# Fitting an antibody Fv to a YCII-related domain

This site on a YCII-related domain-containing protein poses a mixed chemical problem. Hydrophobic side chains on a helix lie among histidine, lysine and glutamine, with an arginine on a nearby strand. A binder has to cover the greasy surface while accommodating the polar groups around it.

Target sequence: MYIVSLTYHRPLEEVDNHHAEHIAWLKQYFQEGIFIASGRKNPRTGGVILVKSIERARLDSILAQDPFTAVAHYEVTEVALTSASAGFEALTSV

Starting Fv: VH: QVQLVQSGAEVKKPGSSVKVSCKASGGTSGMYSISWVRQAPGQGLEYLGEVYNVDGVANYNKKFKGRVTITADKSTSTAYMELSSLRSEDTAVYYCARMDWGTGPDSEDKSYWGQGTMVTVSS VL: DVVMTQSPLSLPVTLGQPASISCRSSQSLLGKNGKNDLNWFQQRPGQSPRRLIYKASNRDSGVPDRFSGSGSGTDFTLKISRVEAEDVGVYYCMQDLVLPLTFGQGTKLEIK

The structures and every effect on binding here are a model's computed judgments, not measurements. Numbering runs sequentially along each chain, not by an antibody scheme. Each round modifies the parent sequence, meaning the best design so far, and is compared with it.

## Round 1: heavy G102A

Heavy G102, in CDR-H3, grazes target F30 and Q31. When G102A is applied, predicted binding strengthens. Alanine makes the same faint contacts, so these do not explain the gain, though its methyl group may restrain the loop. The substitution joins the parent sequence.

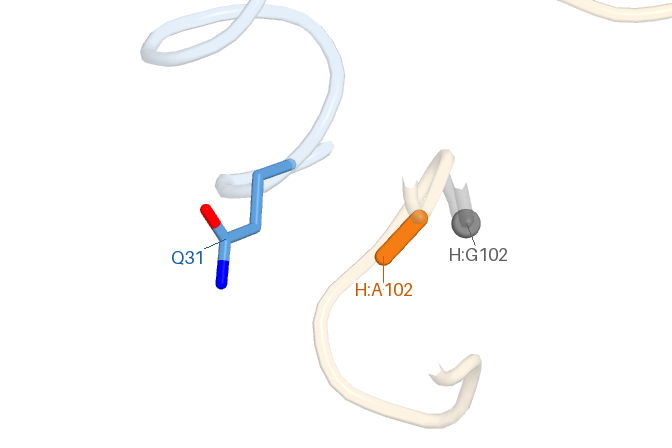
Heavy G102A beside target Q31, with the old side chain gray, the new one orange and target residues blue. These views use one predicted model apiece and draw its polar contacts as dashes; some don't hold up in repeat predictions, and the text doesn't count them.

## Round 2: heavy W101F

W101F shrinks the CDR-H3 aromatic ring that rests against target K27. Predicted binding stays about level. Phenylalanine also lies against the lysine, suggesting that either ring can cover its hydrocarbon stem. The parent sequence keeps tryptophan.

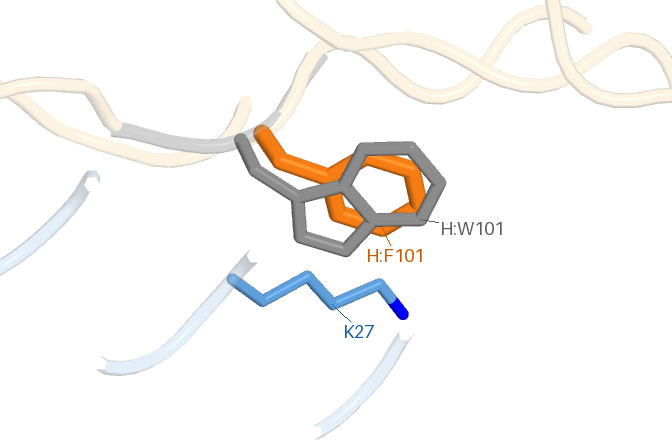
Heavy W101F beside target K27.

## Round 3: heavy D55P

Heavy D55, in CDR-H2, sits against target H19 and R40, with a hydrogen bond to the histidine and a backbone hydrogen bond to the arginine. Given D55P, the model expects greatly diminished binding. It cannot place the variant reliably. Proline removes the carboxylate and constrains the backbone, and either change could disrupt this polar arrangement. Aspartate stays.

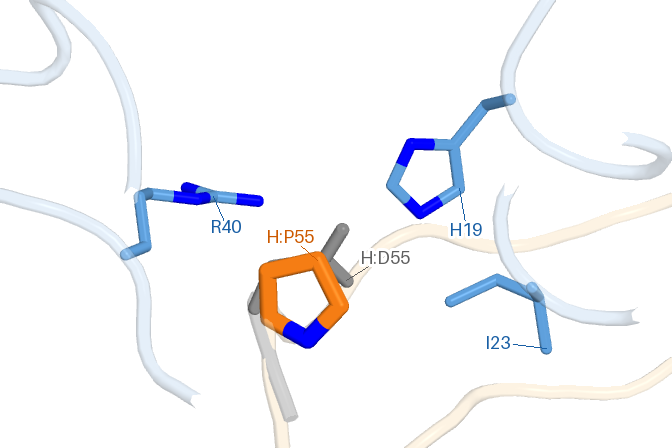
Heavy D55P with target H19, I23 and R40.

## Round 4: heavy Y52A + A102Q + T103V

Heavy Y52, in CDR-H2, lies against target H19 and I23. In CDR-H3, heavy A102 brushes target F30 and Q31, and heavy T103 rests on that same phenylalanine. Adding these substitutions is predicted to make binding much weaker. No dependable pose emerges. Losing the tyrosine ring is one plausible cause, but the three effects cannot be separated. None is kept.

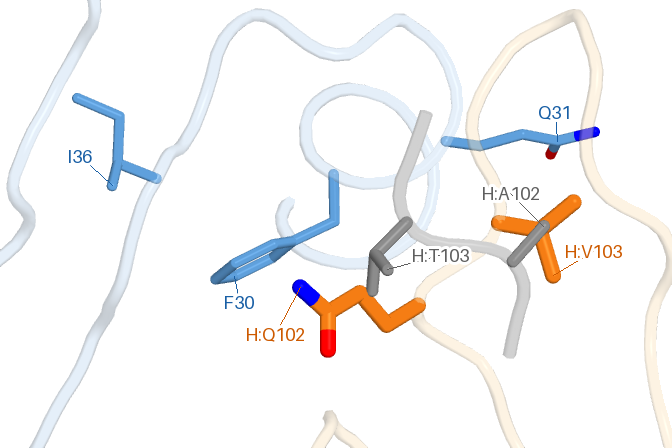
Heavy A102Q + T103V, laid onto the parent's pose, with target F30, Q31 and I36.

## Round 5: heavy D55F

D55F puts an aromatic ring in place of the aspartate bonded to target H19 and R40. With this substitution, modelled binding weakens sharply. The docking is uncertain, but phenylalanine probably brings too much bulk and cannot replace the carboxylate's hydrogen bonding. The parent sequence stands.

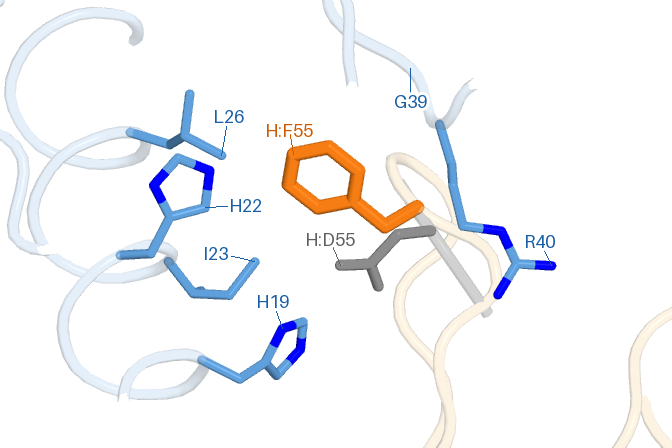
Heavy D55F among target H19, H22, I23, L26, G39 and R40.

## Round 6: heavy Y52R + heavy D55A + light K35S

Heavy Y52 contacts target H19 and I23, and heavy D55 bonds to target H19 and R40. Light K35, in CDR-L1, has no stable target contact. The predicted direction for binding is steeply downward. The model finds no convincing placement. Adding a positive charge to CDR-H2 while removing a negative one may suit this basic patch poorly, although no substitution is isolated. All three are dropped.

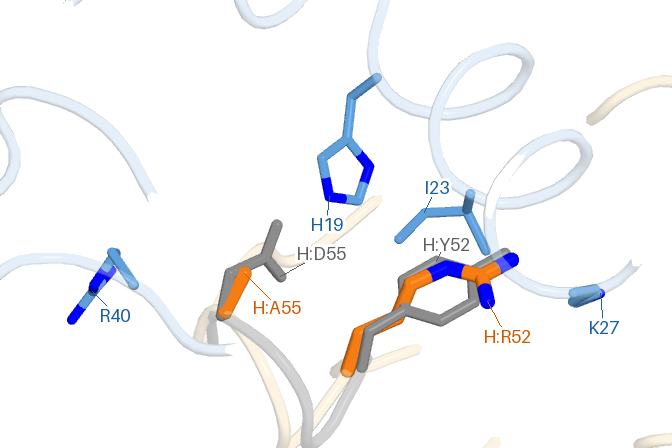
Heavy Y52R + D55A, laid onto the parent's pose, with target H19, I23, K27 and R40.

## Round 7: heavy M31F + G56E + S111A

Heavy M31, in CDR-H1, spans target I23, L26, K27 and F30. Heavy G56 in CDR-H2 and heavy S111 in CDR-H3 make no lasting target contact. Given all three substitutions, the model expects improved binding.

The new phenylalanine covers target L26, K27 and F30, the glutamate just reaches target R40, and the alanine stays out of contact. A rigid ring on the hydrophobic patch or an acid near the arginine could help, but this round cannot divide the credit. All three carry forward.

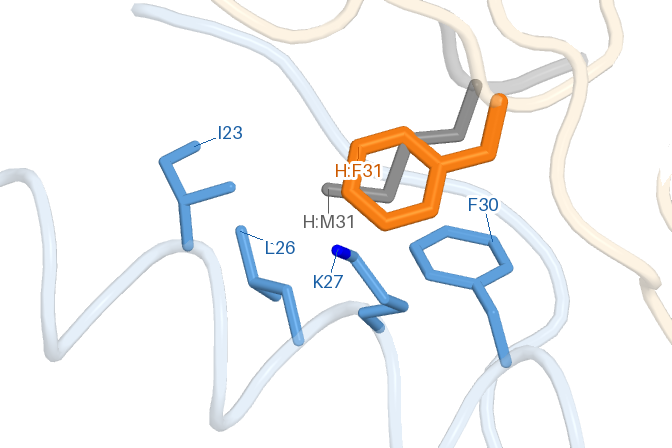
Heavy M31F with target I23, L26, K27 and F30.

## Round 8: heavy I34F

Heavy I34, in CDR-H1, has no persistent contact with the target. Adding I34F should, by the model's prediction, make binding much tighter. Phenylalanine also stays off the target, but heavy Y52 leaves target H19 and now both lies against target K27 and hydrogen-bonds to it. The larger residue may act from within the antibody, repositioning the binding loops. I34F enters the parent sequence.

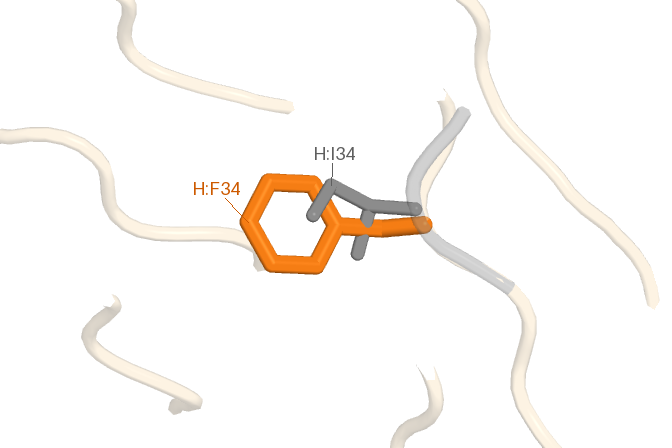
Heavy I34F, with no target residue near enough to draw.

## Round 9: heavy A102K

Heavy A102 now sits snugly against target Q31. When A102K is applied, binding is expected to weaken greatly. Lysine only skims the glutamine, suggesting that a long, charged side chain fits poorly where a methyl group nestles. Alanine remains.

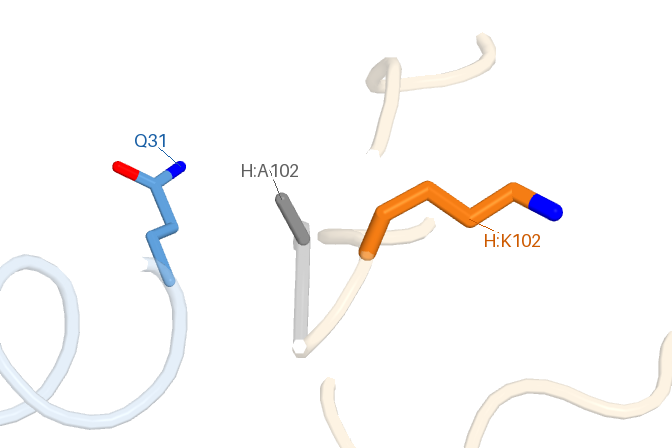
Heavy A102K beside target Q31.

## Round 10: heavy F31L + heavy E56K + light L99F

Heavy F31 covers target L26, K27 and F30, and heavy E56 now forms a salt bridge with target R40. Light L99, in CDR-L3, rests on target A20. Computed binding moves far downward.

Leucine misses target L26 and lysine loses the salt bridge. Light F99 still meets target A20, now joined by heavy N59. Reduced hydrophobic coverage and charge repulsion are both plausible causes, and the round cannot distinguish them. The set is discarded.

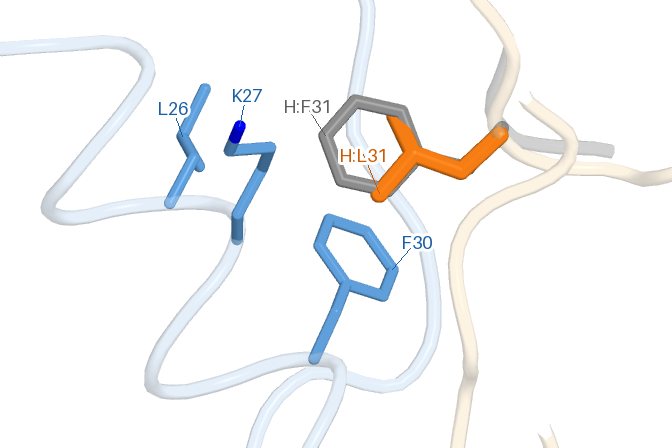
Heavy F31L with target L26, K27 and F30.

## Round 11: heavy E56N

E56N replaces the acid paired with target R40 by a shorter, neutral amide. Given this substitution, the model expects essentially unaltered binding. Asparagine hardly reaches the arginine, so the salt bridge seems to add little, perhaps because pairing the charges costs them hydration. Glutamate is retained.

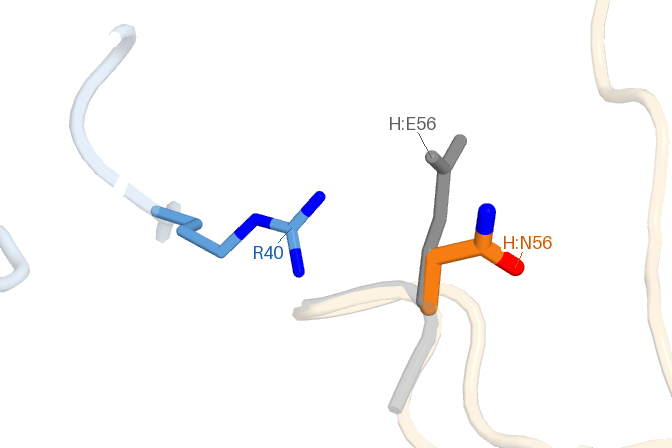
Heavy E56N beside target R40.

## Round 12: heavy D55E

D55E lengthens the acid bonded to target H19 and R40 by one methylene. Adding it makes predicted binding weaker. Glutamate keeps the backbone bond to target R40 and lies against target H19 and I23, but loses the histidine hydrogen bond and the packing against arginine. Heavy V54 also comes away from target L26 and S38. With charge unchanged, reach appears to matter, and aspartate stays.

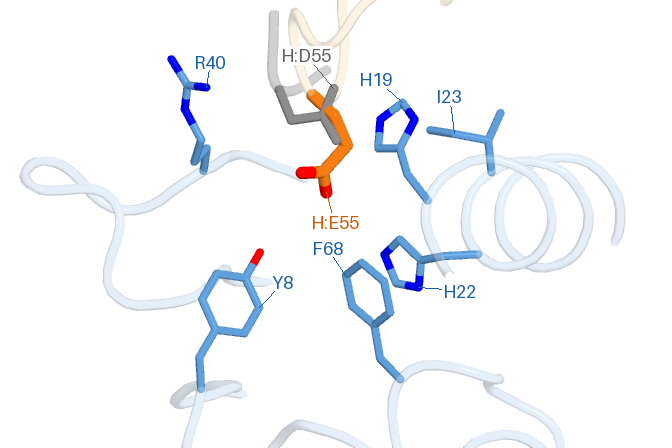
Heavy D55E among target Y8, H19, H22, I23, R40 and F68.

## Round 13: heavy A102G

A102G removes the methyl group resting on target Q31. When it is applied, modelled binding weakens. Glycine only brushes target F30 and Q31, although heavy G104 gains a backbone hydrogen bond to the glutamine. Together with rounds 1 and 9, this suggests that alanine offers some packing and loop restraint without excess bulk. The reversion is dropped.

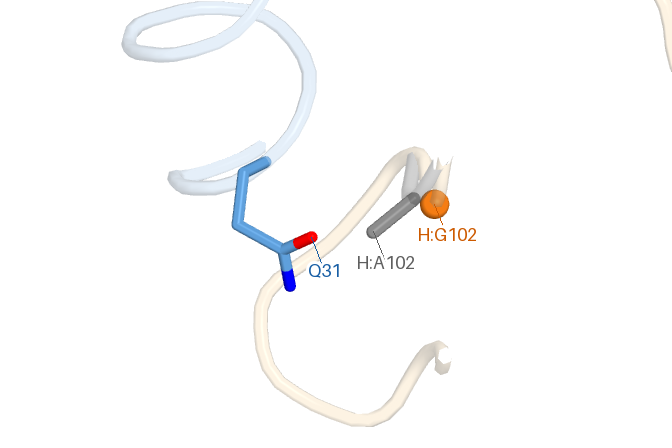
Heavy A102G beside target Q31.

## Round 14: heavy Y52T + D55N + P105A

Heavy Y52 engages target I23 and K27, and heavy D55 holds target H19 and R40. Heavy P105, in CDR-H3, skims target Q31, E32 and G33. The predicted direction for binding is sharply downward. No trustworthy pose remains to interpret. Losing the ring, the charge or the proline's rigidity could each contribute. The parent sequence is unchanged.

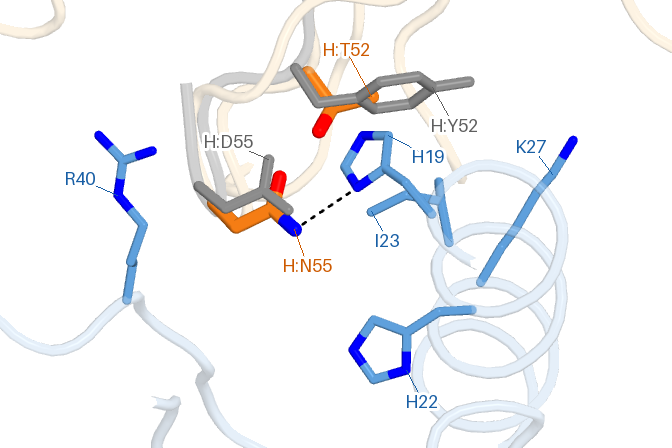
Heavy D55N + Y52T with target H19, H22, I23, K27 and R40.

## Round 15: heavy F31M

F31M restores methionine where the ring covers target L26, K27 and F30. Given this reversion, the model expects greatly diminished binding. Methionine touches all three and target I23 as well, while heavy N59 loses its hydrogen bond to target H19. This comparison isolates phenylalanine's value in the current parent sequence: a flat, rigid ring may seat the interface better than a flexible chain. Phenylalanine stays.

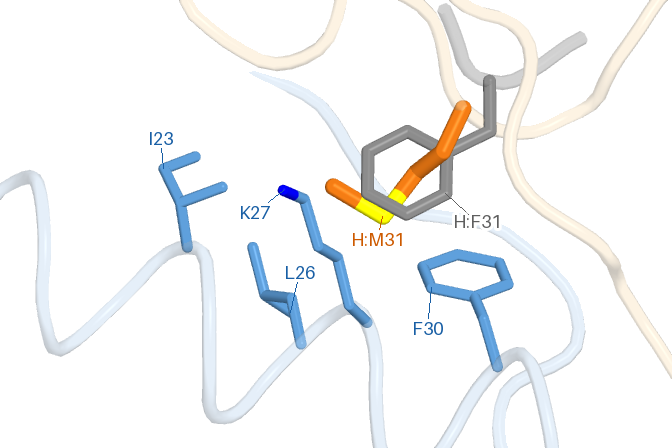
Heavy F31M with target I23, L26, K27 and F30.

## Round 16: heavy V57K

Heavy V57, in CDR-H2, leans on target H19. Adding V57K is expected to make binding weaker. Lysine keeps that contact and reaches target D16, but heavy D55 no longer lies against target R40. The long cation may disturb the nearby aspartate. Valine is retained.

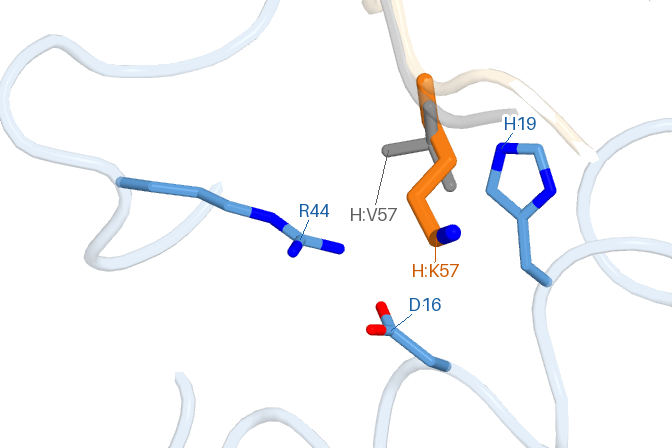
Heavy V57K with target D16, H19 and R44.

## The resulting design

The overall best design carries heavy M31F + I34F + G56E + G102A + S111A with an unchanged light chain. Its modelled interface is confident, and its predicted binding is far better than that of the starting Fv.

Final Fv: VH: QVQLVQSGAEVKKPGSSVKVSCKASGGTSGFYSFSWVRQAPGQGLEYLGEVYNVDEVANYNKKFKGRVTITADKSTSTAYMELSSLRSEDTAVYYCARMDWATGPDSEDKAYWGQGTMVTVSS VL: DVVMTQSPLSLPVTLGQPASISCRSSQSLLGKNGKNDLNWFQQRPGQSPRRLIYKASNRDSGVPDRFSGSGSGTDFTLKISRVEAEDVGVYYCMQDLVLPLTFGQGTKLEIK

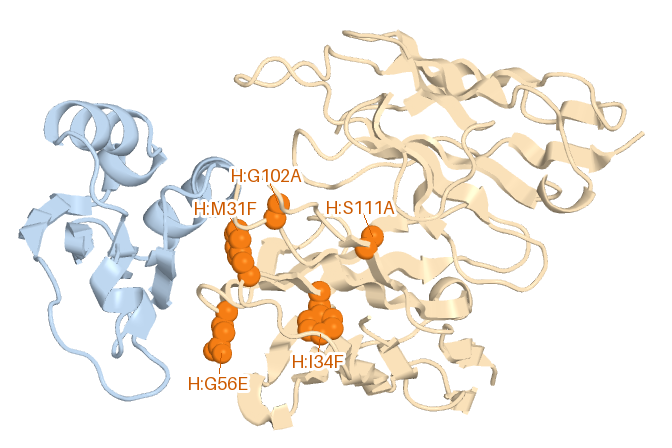
The final complex, with the target pale blue, the binder pale orange and side chains that differ from the start as orange spheres.

## What this target wants

The predictions favor an interface carried by the heavy chain. Heavy 31 does best as phenylalanine, lying across target L26, K27 and F30. Heavy 55 favors aspartate, a short acid that fits target H19 and R40, and heavy 102 favors a small alanine against target Q31. Phenylalanine at heavy 34 appears to help indirectly. Heavy Y52 meets target I23 and K27 and looks worth preserving, though it is never changed alone.

There is more freedom at heavy 101, where tryptophan and phenylalanine fare alike, and at heavy 56, where asparagine can replace glutamate. The predictions disfavor proline, aromatic bulk or a longer acid at heavy 55, methionine at heavy 31, glycine at heavy 102, and lysine at heavy 57 or 102.